Biochemist: The target is DNA polymerase-3 subunit epsilon from Heliobacteriaceae, possibly just one domain of it.

Target sequence: MDFVAIDFETANSYRNSACAVGITIVKNGQIEASHAWLIRPPKLYFQFTFIHGITIDDVRHQPTFGDLWPTLLPYLQGQILAAHNVSFDKSVLAATLAYYQLPPLAASWLCTVELSRKAWPDLHNHKLNTVAEYLGVNLNHHEARSDSIAAAQIVLHAGRQSKSITIQDIIAKHDLTRYLMNYPEIS

Starting nanobody, numbered sequentially: QVQLVESGGGLVQAGGSLRLSCAASGSLDDFYLIGWYRQAPGKQRELVAVITYDGILYYADSVEGRSTISSDNAKNTVYLQLSSLKPEDTAVYYCNAVPLDGVDPDEGADYWGQGTQVTVSS

Here is the predicted structure of the unmutated complex.
């Protein structure tokens, strides 16, 4: 079971405003590594510091997403990407790549919100903090590394519970074929 | 387009309580965040309280311990309960929502209600 969980934090309501990204790399059903980077967004206009604690001063001298992409791409290329609410993280990635005139990433996406709804239907909601608490996963919420670890743990717990060996097994056993989202563009 | 309609404002004595309501025209699950800002005359608009899409609650320091934000997903409504009200809480209170899927280039902006006046008499 191999995949990469990803989480973005955004500075403002514009989708190209990524100011942090966290990834958690899973190989052979085990978390191999977790990384996080601060990002200088296109504009130093911050609406969401109260959510994630990231300020203009934290990012002023950090690389842009365009600068970071050569470091990120080797981790993501050829991988299934997991995110808690894929619509958000997929749109952030697409918008920031487009802003820096970079090609779209061809990837298959697994939504851990939708996986959680199938795996644990009796929870009162399937927000990241609710699912993490149910699974006993430590969460420093709105910290990109911690959020990406929690998303990875959701996949791993659902896999163990369903006795799945591959992501394809998880998708099949949880009836997620209609929720698997592929990037439409291929390089 | 999302429409946000505030209600529940009015005149209240210092030390009193109010509950503000914000009814959204769509599902609350479609928002990255929804909550409340306020603007007193001659001042900048400031955060009061929000609920994020992942269920975390945030409160401004000025209202922490005196306010509770909550939601009713069946009614697509967010509530702000204010207690121990002070004259400095006098302001227009605005509902604010940021969409989860902001794919339109012109839609990178948030949605705002028309506001409801809260006046706290001493």

Structural biologist: Every structure and outcome here is predicted, with no binding measurements behind it.

Biochemist: The first design mutates the nanobody with Tyr32Ala in CDR1, Asp54Ile in CDR2 and Pro99Leu in CDR3. What do the original residues touch?

Structural biologist: Tyr32 packs against target Phe48, Ile51 and Phe88. Asp54 hydrogen-bonds to target His141 and His142, and Pro99's backbone to target Arg15. Computed binding goes down. No reliable pose emerges, and the mutations can't be judged separately.

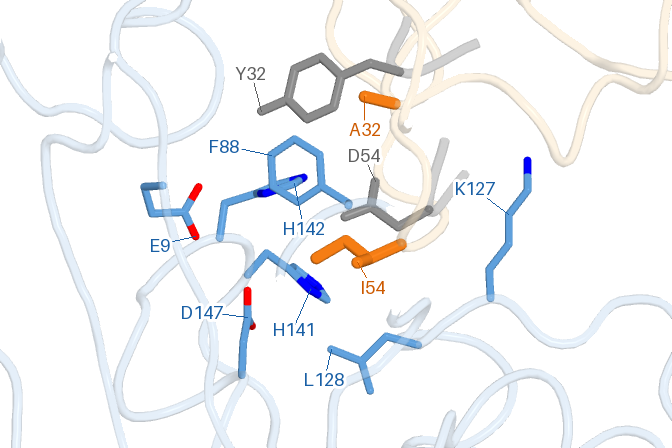
Asp54Ile and Tyr32Ala (old side chains gray, new orange) with target residues including Phe88, His141 and His142 (blue). The close-ups each come from a single predicted structure, whose polar contacts are dashed; the text follows the consensus of the predictions, so the two can differ.

Biochemist: What about Tyr53Met in CDR2, again on the starting sequence?

Structural biologist: Tyr53 only grazes target Lys127 and His142. Computed binding drops, and the placement is uncertain. Such light contacts don't explain it, though the ring may support the loop.

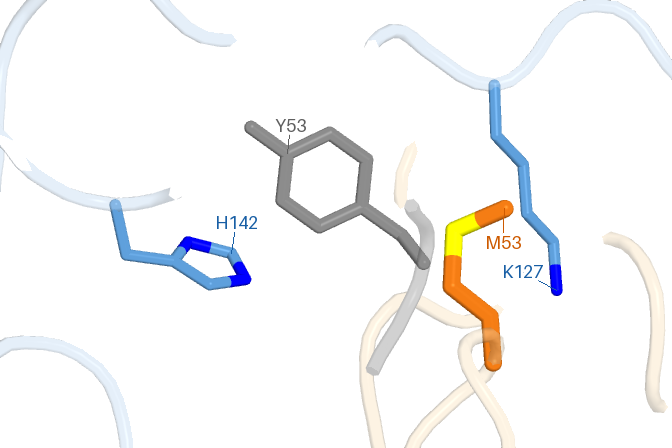
Tyr53Met beside target Lys127 and His142.

Biochemist: And Tyr58Leu in CDR2, with Gly102Glu and Gly108Ile in CDR3?

Structural biologist: Tyr58 rests on target Phe50 and Ile51, hydrogen-bonding to the latter's backbone. Gly102 brushes target Arg15, and Gly108 target Ser13 and Tyr14. Computed binding falls, with no dependable pose. Losing the ring or crowding the loop could be responsible.

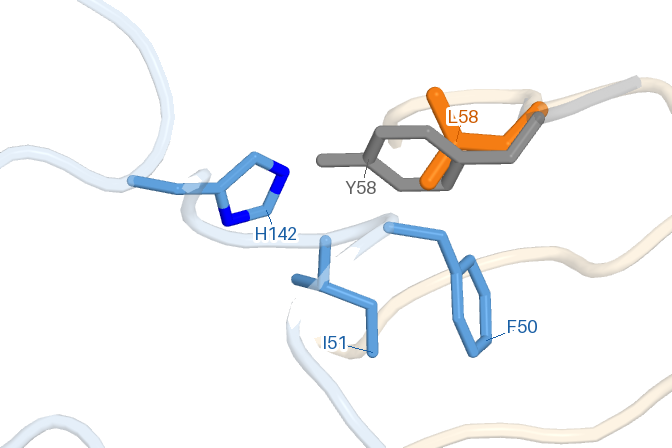
Tyr58Leu with target Phe50, Ile51 and His142.

Biochemist: Suppose CDR3 takes Pro99Ser, Leu100Gly and Gly108Asn.

Structural biologist: The backbones of Pro99 and Leu100 hydrogen-bond to target Arg15, Leu100 packs against target Phe88, and Gly108 lies at the edge. Computed binding goes down. The pose is unclear, but serine and glycine may loosen the stretch that holds that arginine.

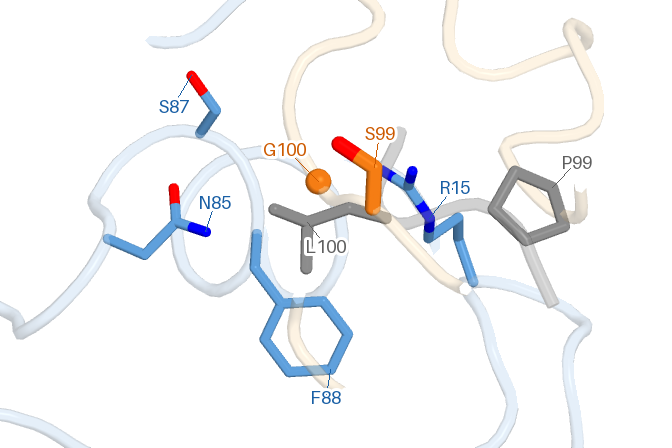
Leu100Gly and Pro99Ser near target Arg15 and Phe88.

Biochemist: How do Tyr32Trp, Asp54Gly and CDR3's Asp110Tyr fare?

Structural biologist: Tyr32 sits on the target's hydrophobic patch, Asp54 bonds to its histidines, and Asp110 skims its Ser13 and Gln47. Computed binding falls sharply. Without a trustworthy pose, I can't single out a cause.

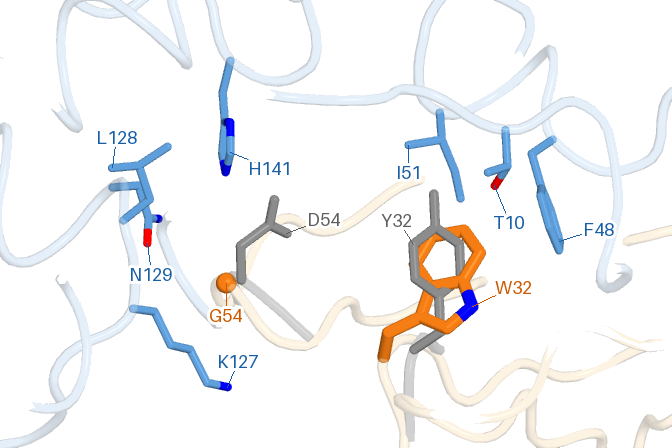
Tyr32Trp and Asp54Gly, laid onto the earlier design's pose, near target Phe48, Ile51 and His141.

Biochemist: And Tyr32Trp with Asp54Tyr and Gly55Ser?

Structural biologist: Besides those same contacts at 32 and 54, this involves Gly55, lightly touching target Lys127 and Asn129. Computed binding declines, so the start remains the best design so far. The pose is unresolved, and the extra bulk may not fit.

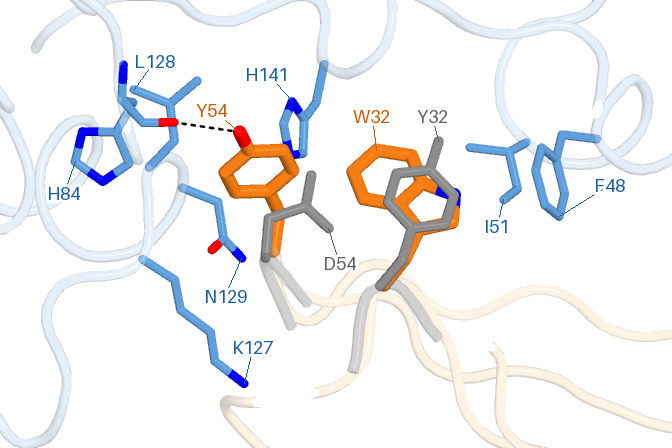
Asp54Tyr and Tyr32Trp near target Phe48, Ile51 and His141.

Biochemist: What happens with Pro105Phe, Glu107Lys and Gly108Pro in CDR3?

Structural biologist: Pro105 and Gly108 just reach target Tyr14, Gly108 also brushes target Ser13, and Glu107 has no steady partner. Computed binding goes up, making this the best design so far. Phe105 lies on the target's helical Ala94 and Ala95, Pro108 packs against its Tyr14, and Lys107 grazes that ring. Nanobody Ala109 gains a backbone hydrogen bond with target Ser13, while Tyr58 loses its bond to target Ile51. Small alanines leave room for a flat ring, and proline may steady the loop, but the credit is shared.

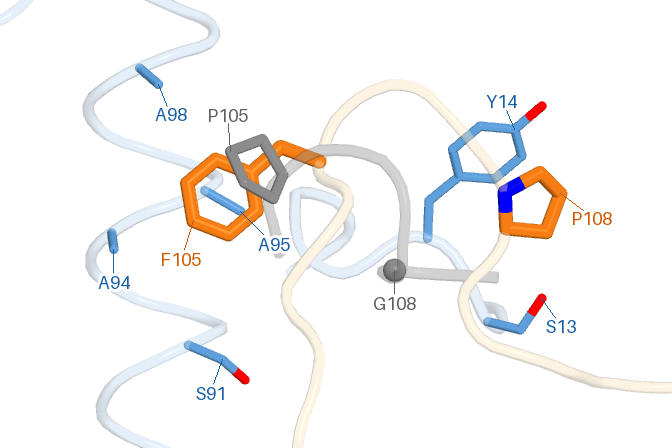
Pro105Phe and Gly108Pro, with the old binder laid onto the new pose, near target Tyr14, Ala94 and Ala95.

Biochemist: Building on that, what does Asp54Thr do?

Structural biologist: Asp54 still bonds to target His141 and His142. Computed binding goes down. Thr54 keeps the His142 bond, packs against target Leu128 and pairs backbones with target Asn129, while nanobody Tyr53 bonds to target Asp7. Losing His141 might outweigh those gains here, but the contacts don't settle it.

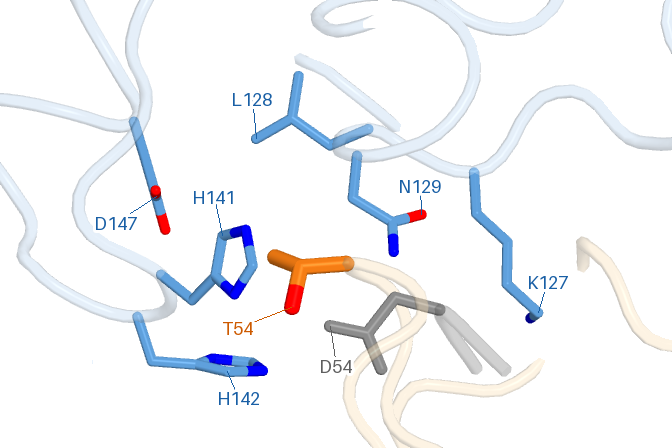
Asp54Thr among target Leu128, Asn129, His141 and His142.

Biochemist: What about Tyr53Ser, Asp106Leu and Pro108Arg?

Structural biologist: Tyr53 packs against target His142, its backbone bonding to target Lys127. Pro108 rests on target Tyr14, which Asp106 brushes. There's a large drop in computed binding and no credible pose, perhaps because both loops lose a packing ring.

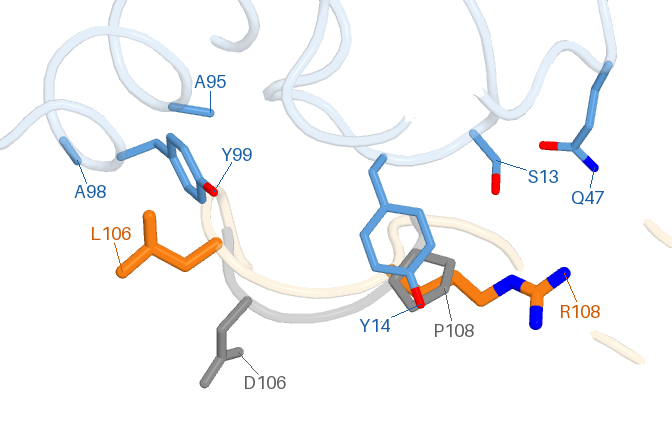
Asp106Leu and Pro108Arg near target Ser13, Tyr14 and Ala95.

Biochemist: And Tyr32Thr alone?

Structural biologist: Tyr32 spans target Phe48, Ile51 and Phe88. Computed binding plunges, and the nanobody has no clear placement. Threonine is probably too short to cover that hydrophobic patch.

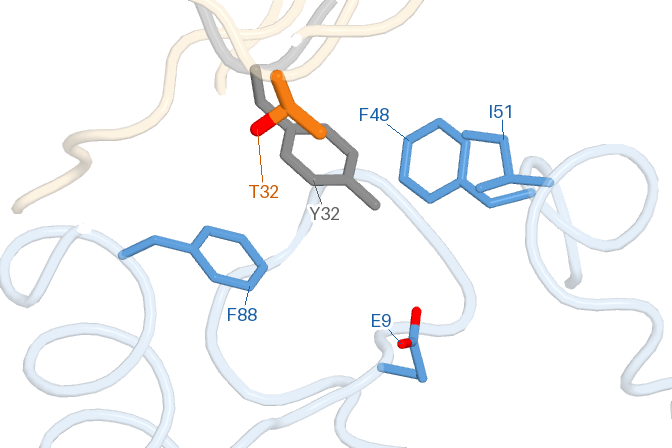
Tyr32Thr facing target Phe48, Ile51 and Phe88.

Biochemist: How about Pro108Ile?

Structural biologist: Pro108 leans on target Tyr14. Computed binding goes down. Isoleucine touches the same ring, so proline's advantage may lie in restraining the backbone.

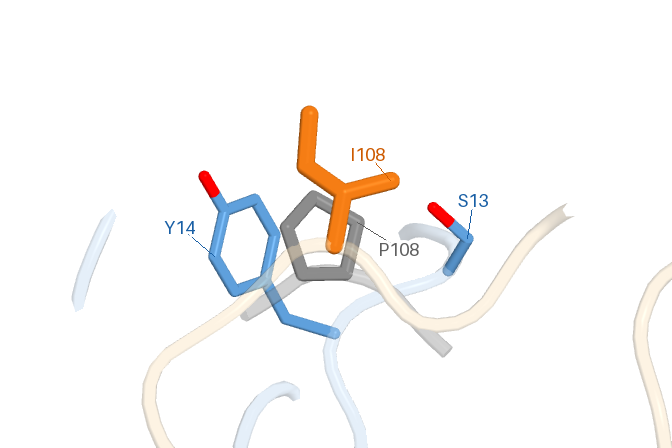
Pro108Ile beside target Ser13 and Tyr14.

Biochemist: Take Tyr32Pro, Phe105Trp and Asp110Glu together.

Structural biologist: Tyr32 covers the target's hydrophobic patch, Phe105 its alanines, and Asp110 now hydrogen-bonds to its Ser13. Computed binding falls steeply, leaving no reliable pose. Given Tyr32Thr, I suspect the lost tyrosine, though the others may contribute.

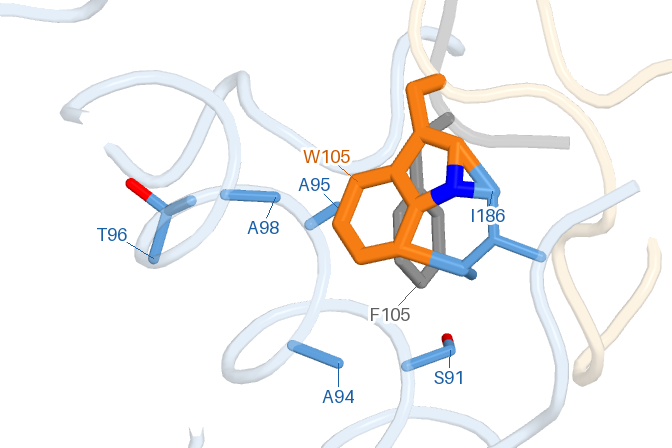
Phe105Trp near target Ser91, Ala94 and Ala95.

Biochemist: And Asp110Glu by itself?

Structural biologist: It replaces the aspartate bonded to target Ser13. Computed binding rises, giving a new best design so far. Yet Glu110 only skims target Ser13 and Gln47, and framework Leu47 in the nanobody loses contact with target Phe50. The contacts don't account for the gain.

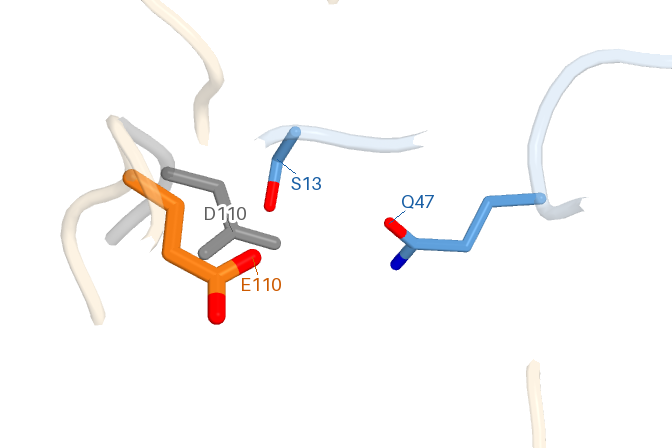
Asp110Glu beside target Ser13 and Gln47.

Biochemist: With Glu110 kept, what does Tyr58Phe do?

Structural biologist: Tyr58 packs against target Phe50. Computed binding holds about level, so the mutation isn't kept. Phenylalanine makes the same contact, suggesting the hydroxyl is dispensable.

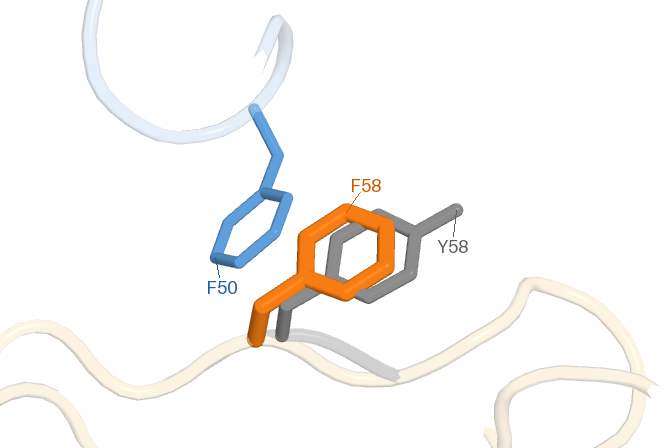
Tyr58Phe against target Phe50.

Biochemist: What if Asp54Thr, Tyr58Phe and Gly102Ala are combined?

Structural biologist: Asp54 holds the target's histidines, Tyr58 meets its Phe50, and Gly102 brushes its Arg15 and Ser91. Computed binding goes up, and this becomes the best design so far. Thr54 again engages target Leu128, Asn129 and His142, Phe58 adds target Ile51 and His142, and Ala102 packs against target Arg15. Nanobody Asp29 gains a salt bridge to target Arg117, and Thr52 bonds to target His142. Neither Thr54 nor Phe58 helps alone, so the alanine or the combination may be responsible.

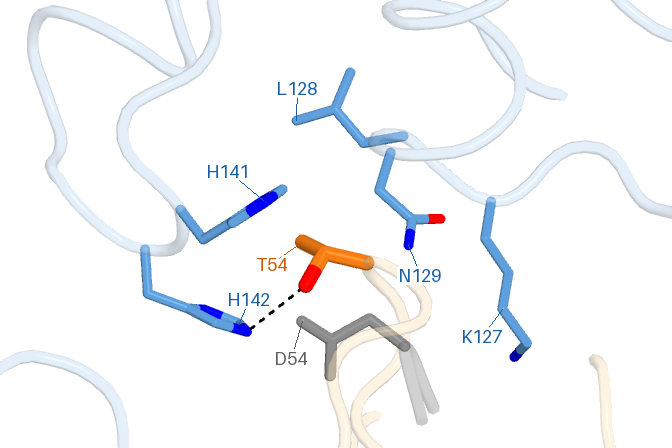
Asp54Thr with target Leu128, Asn129, His141 and His142.

Biochemist: From there, what about Tyr53His with the reversions Thr54Asp and Phe58Tyr?

Structural biologist: Tyr53 bonds to target Asp7, Thr54 to target Asn129 and His142, and Phe58 packs against target Phe50, Ile51 and His142. Computed binding is essentially unchanged, and the best design so far stands. His53 bonds to target Asn85, Asp54 regains target His141, and Tyr58 keeps only target Phe50. One polar network seems to substitute for another. Ala102 stays in both, which fits a role for it without proving one.

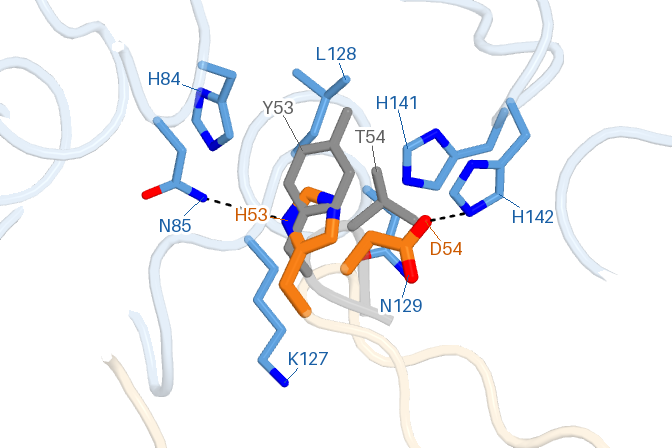
Thr54Asp and Tyr53His near target Asn85, Asn129, His141 and His142.

Biochemist: And Gly55Thr?

Structural biologist: Gly55's backbone hydrogen-bonds to target Asn129. Computed binding goes down. Thr55 bonds to that asparagine and packs against target Lys127, but nanobody Thr52 loses target His142, and Tyr53 loses target Asp7. A branched side chain probably shifts the turn.

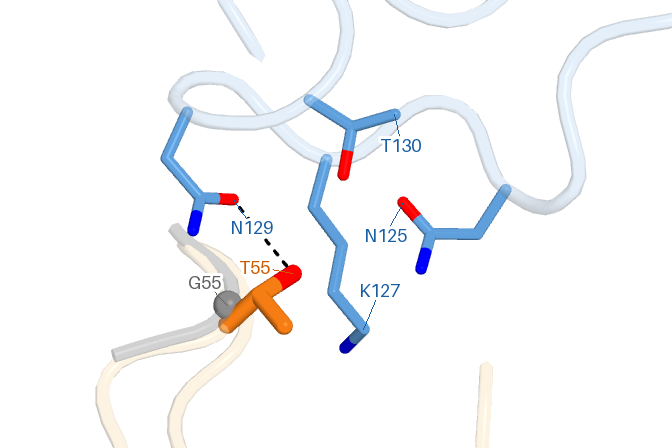
Gly55Thr near target Lys127 and Asn129.

Biochemist: Which design is best overall?

Structural biologist: The one carrying Asp54Thr, Tyr58Phe, Gly102Ala, Pro105Phe, Glu107Lys, Gly108Pro and Asp110Glu. Its computed binding is far above the start's, and its interface is confidently predicted.

Its sequence: QVQLVESGGGLVQAGGSLRLSCAASGSLDDFYLIGWYRQAPGKQRELVAVITYTGILFYADSVEGRSTISSDNAKNTVYLQLSSLKPEDTAVYYCNAVPLDAVDFDKPAEYWGQGTQVTVSS

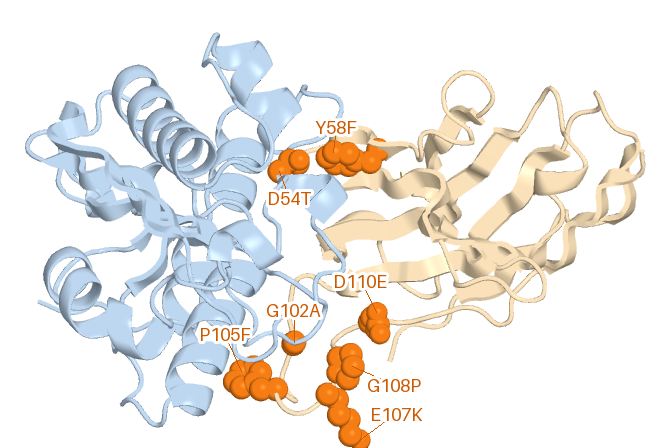
The whole final complex, target pale blue and binder pale orange, with side chains that differ from the start as orange spheres.

Biochemist: So what does this target want from a binder?

Structural biologist: The predictions favor aromatic cover for its hydrophobic patch, with nanobody Tyr32 on target Phe88 and either phenylalanine or tyrosine at 58 on target Phe50. In CDR2, they favor a ring at 53, glycine at 55 and a small hydrogen-bonding residue at 54, near target Asn129 and His142. Threonine or aspartate can serve there, depending on the other mutations.

In CDR3, the favored arrangement keeps Pro99 and Leu100 backbone-bonded to target Arg15, with Ala102 alongside. Phe105 covers the target's alanines, Pro108 meets its Tyr14, and Glu110 bonds to its Ser13 in the final model. The support for Ala102 and Phe105 comes only from combined mutations.

The predictions argue against shrinking Tyr32, putting methionine at 53, swapping Pro108 for isoleucine, or adding contacts at 55 that cost the neighbors theirs.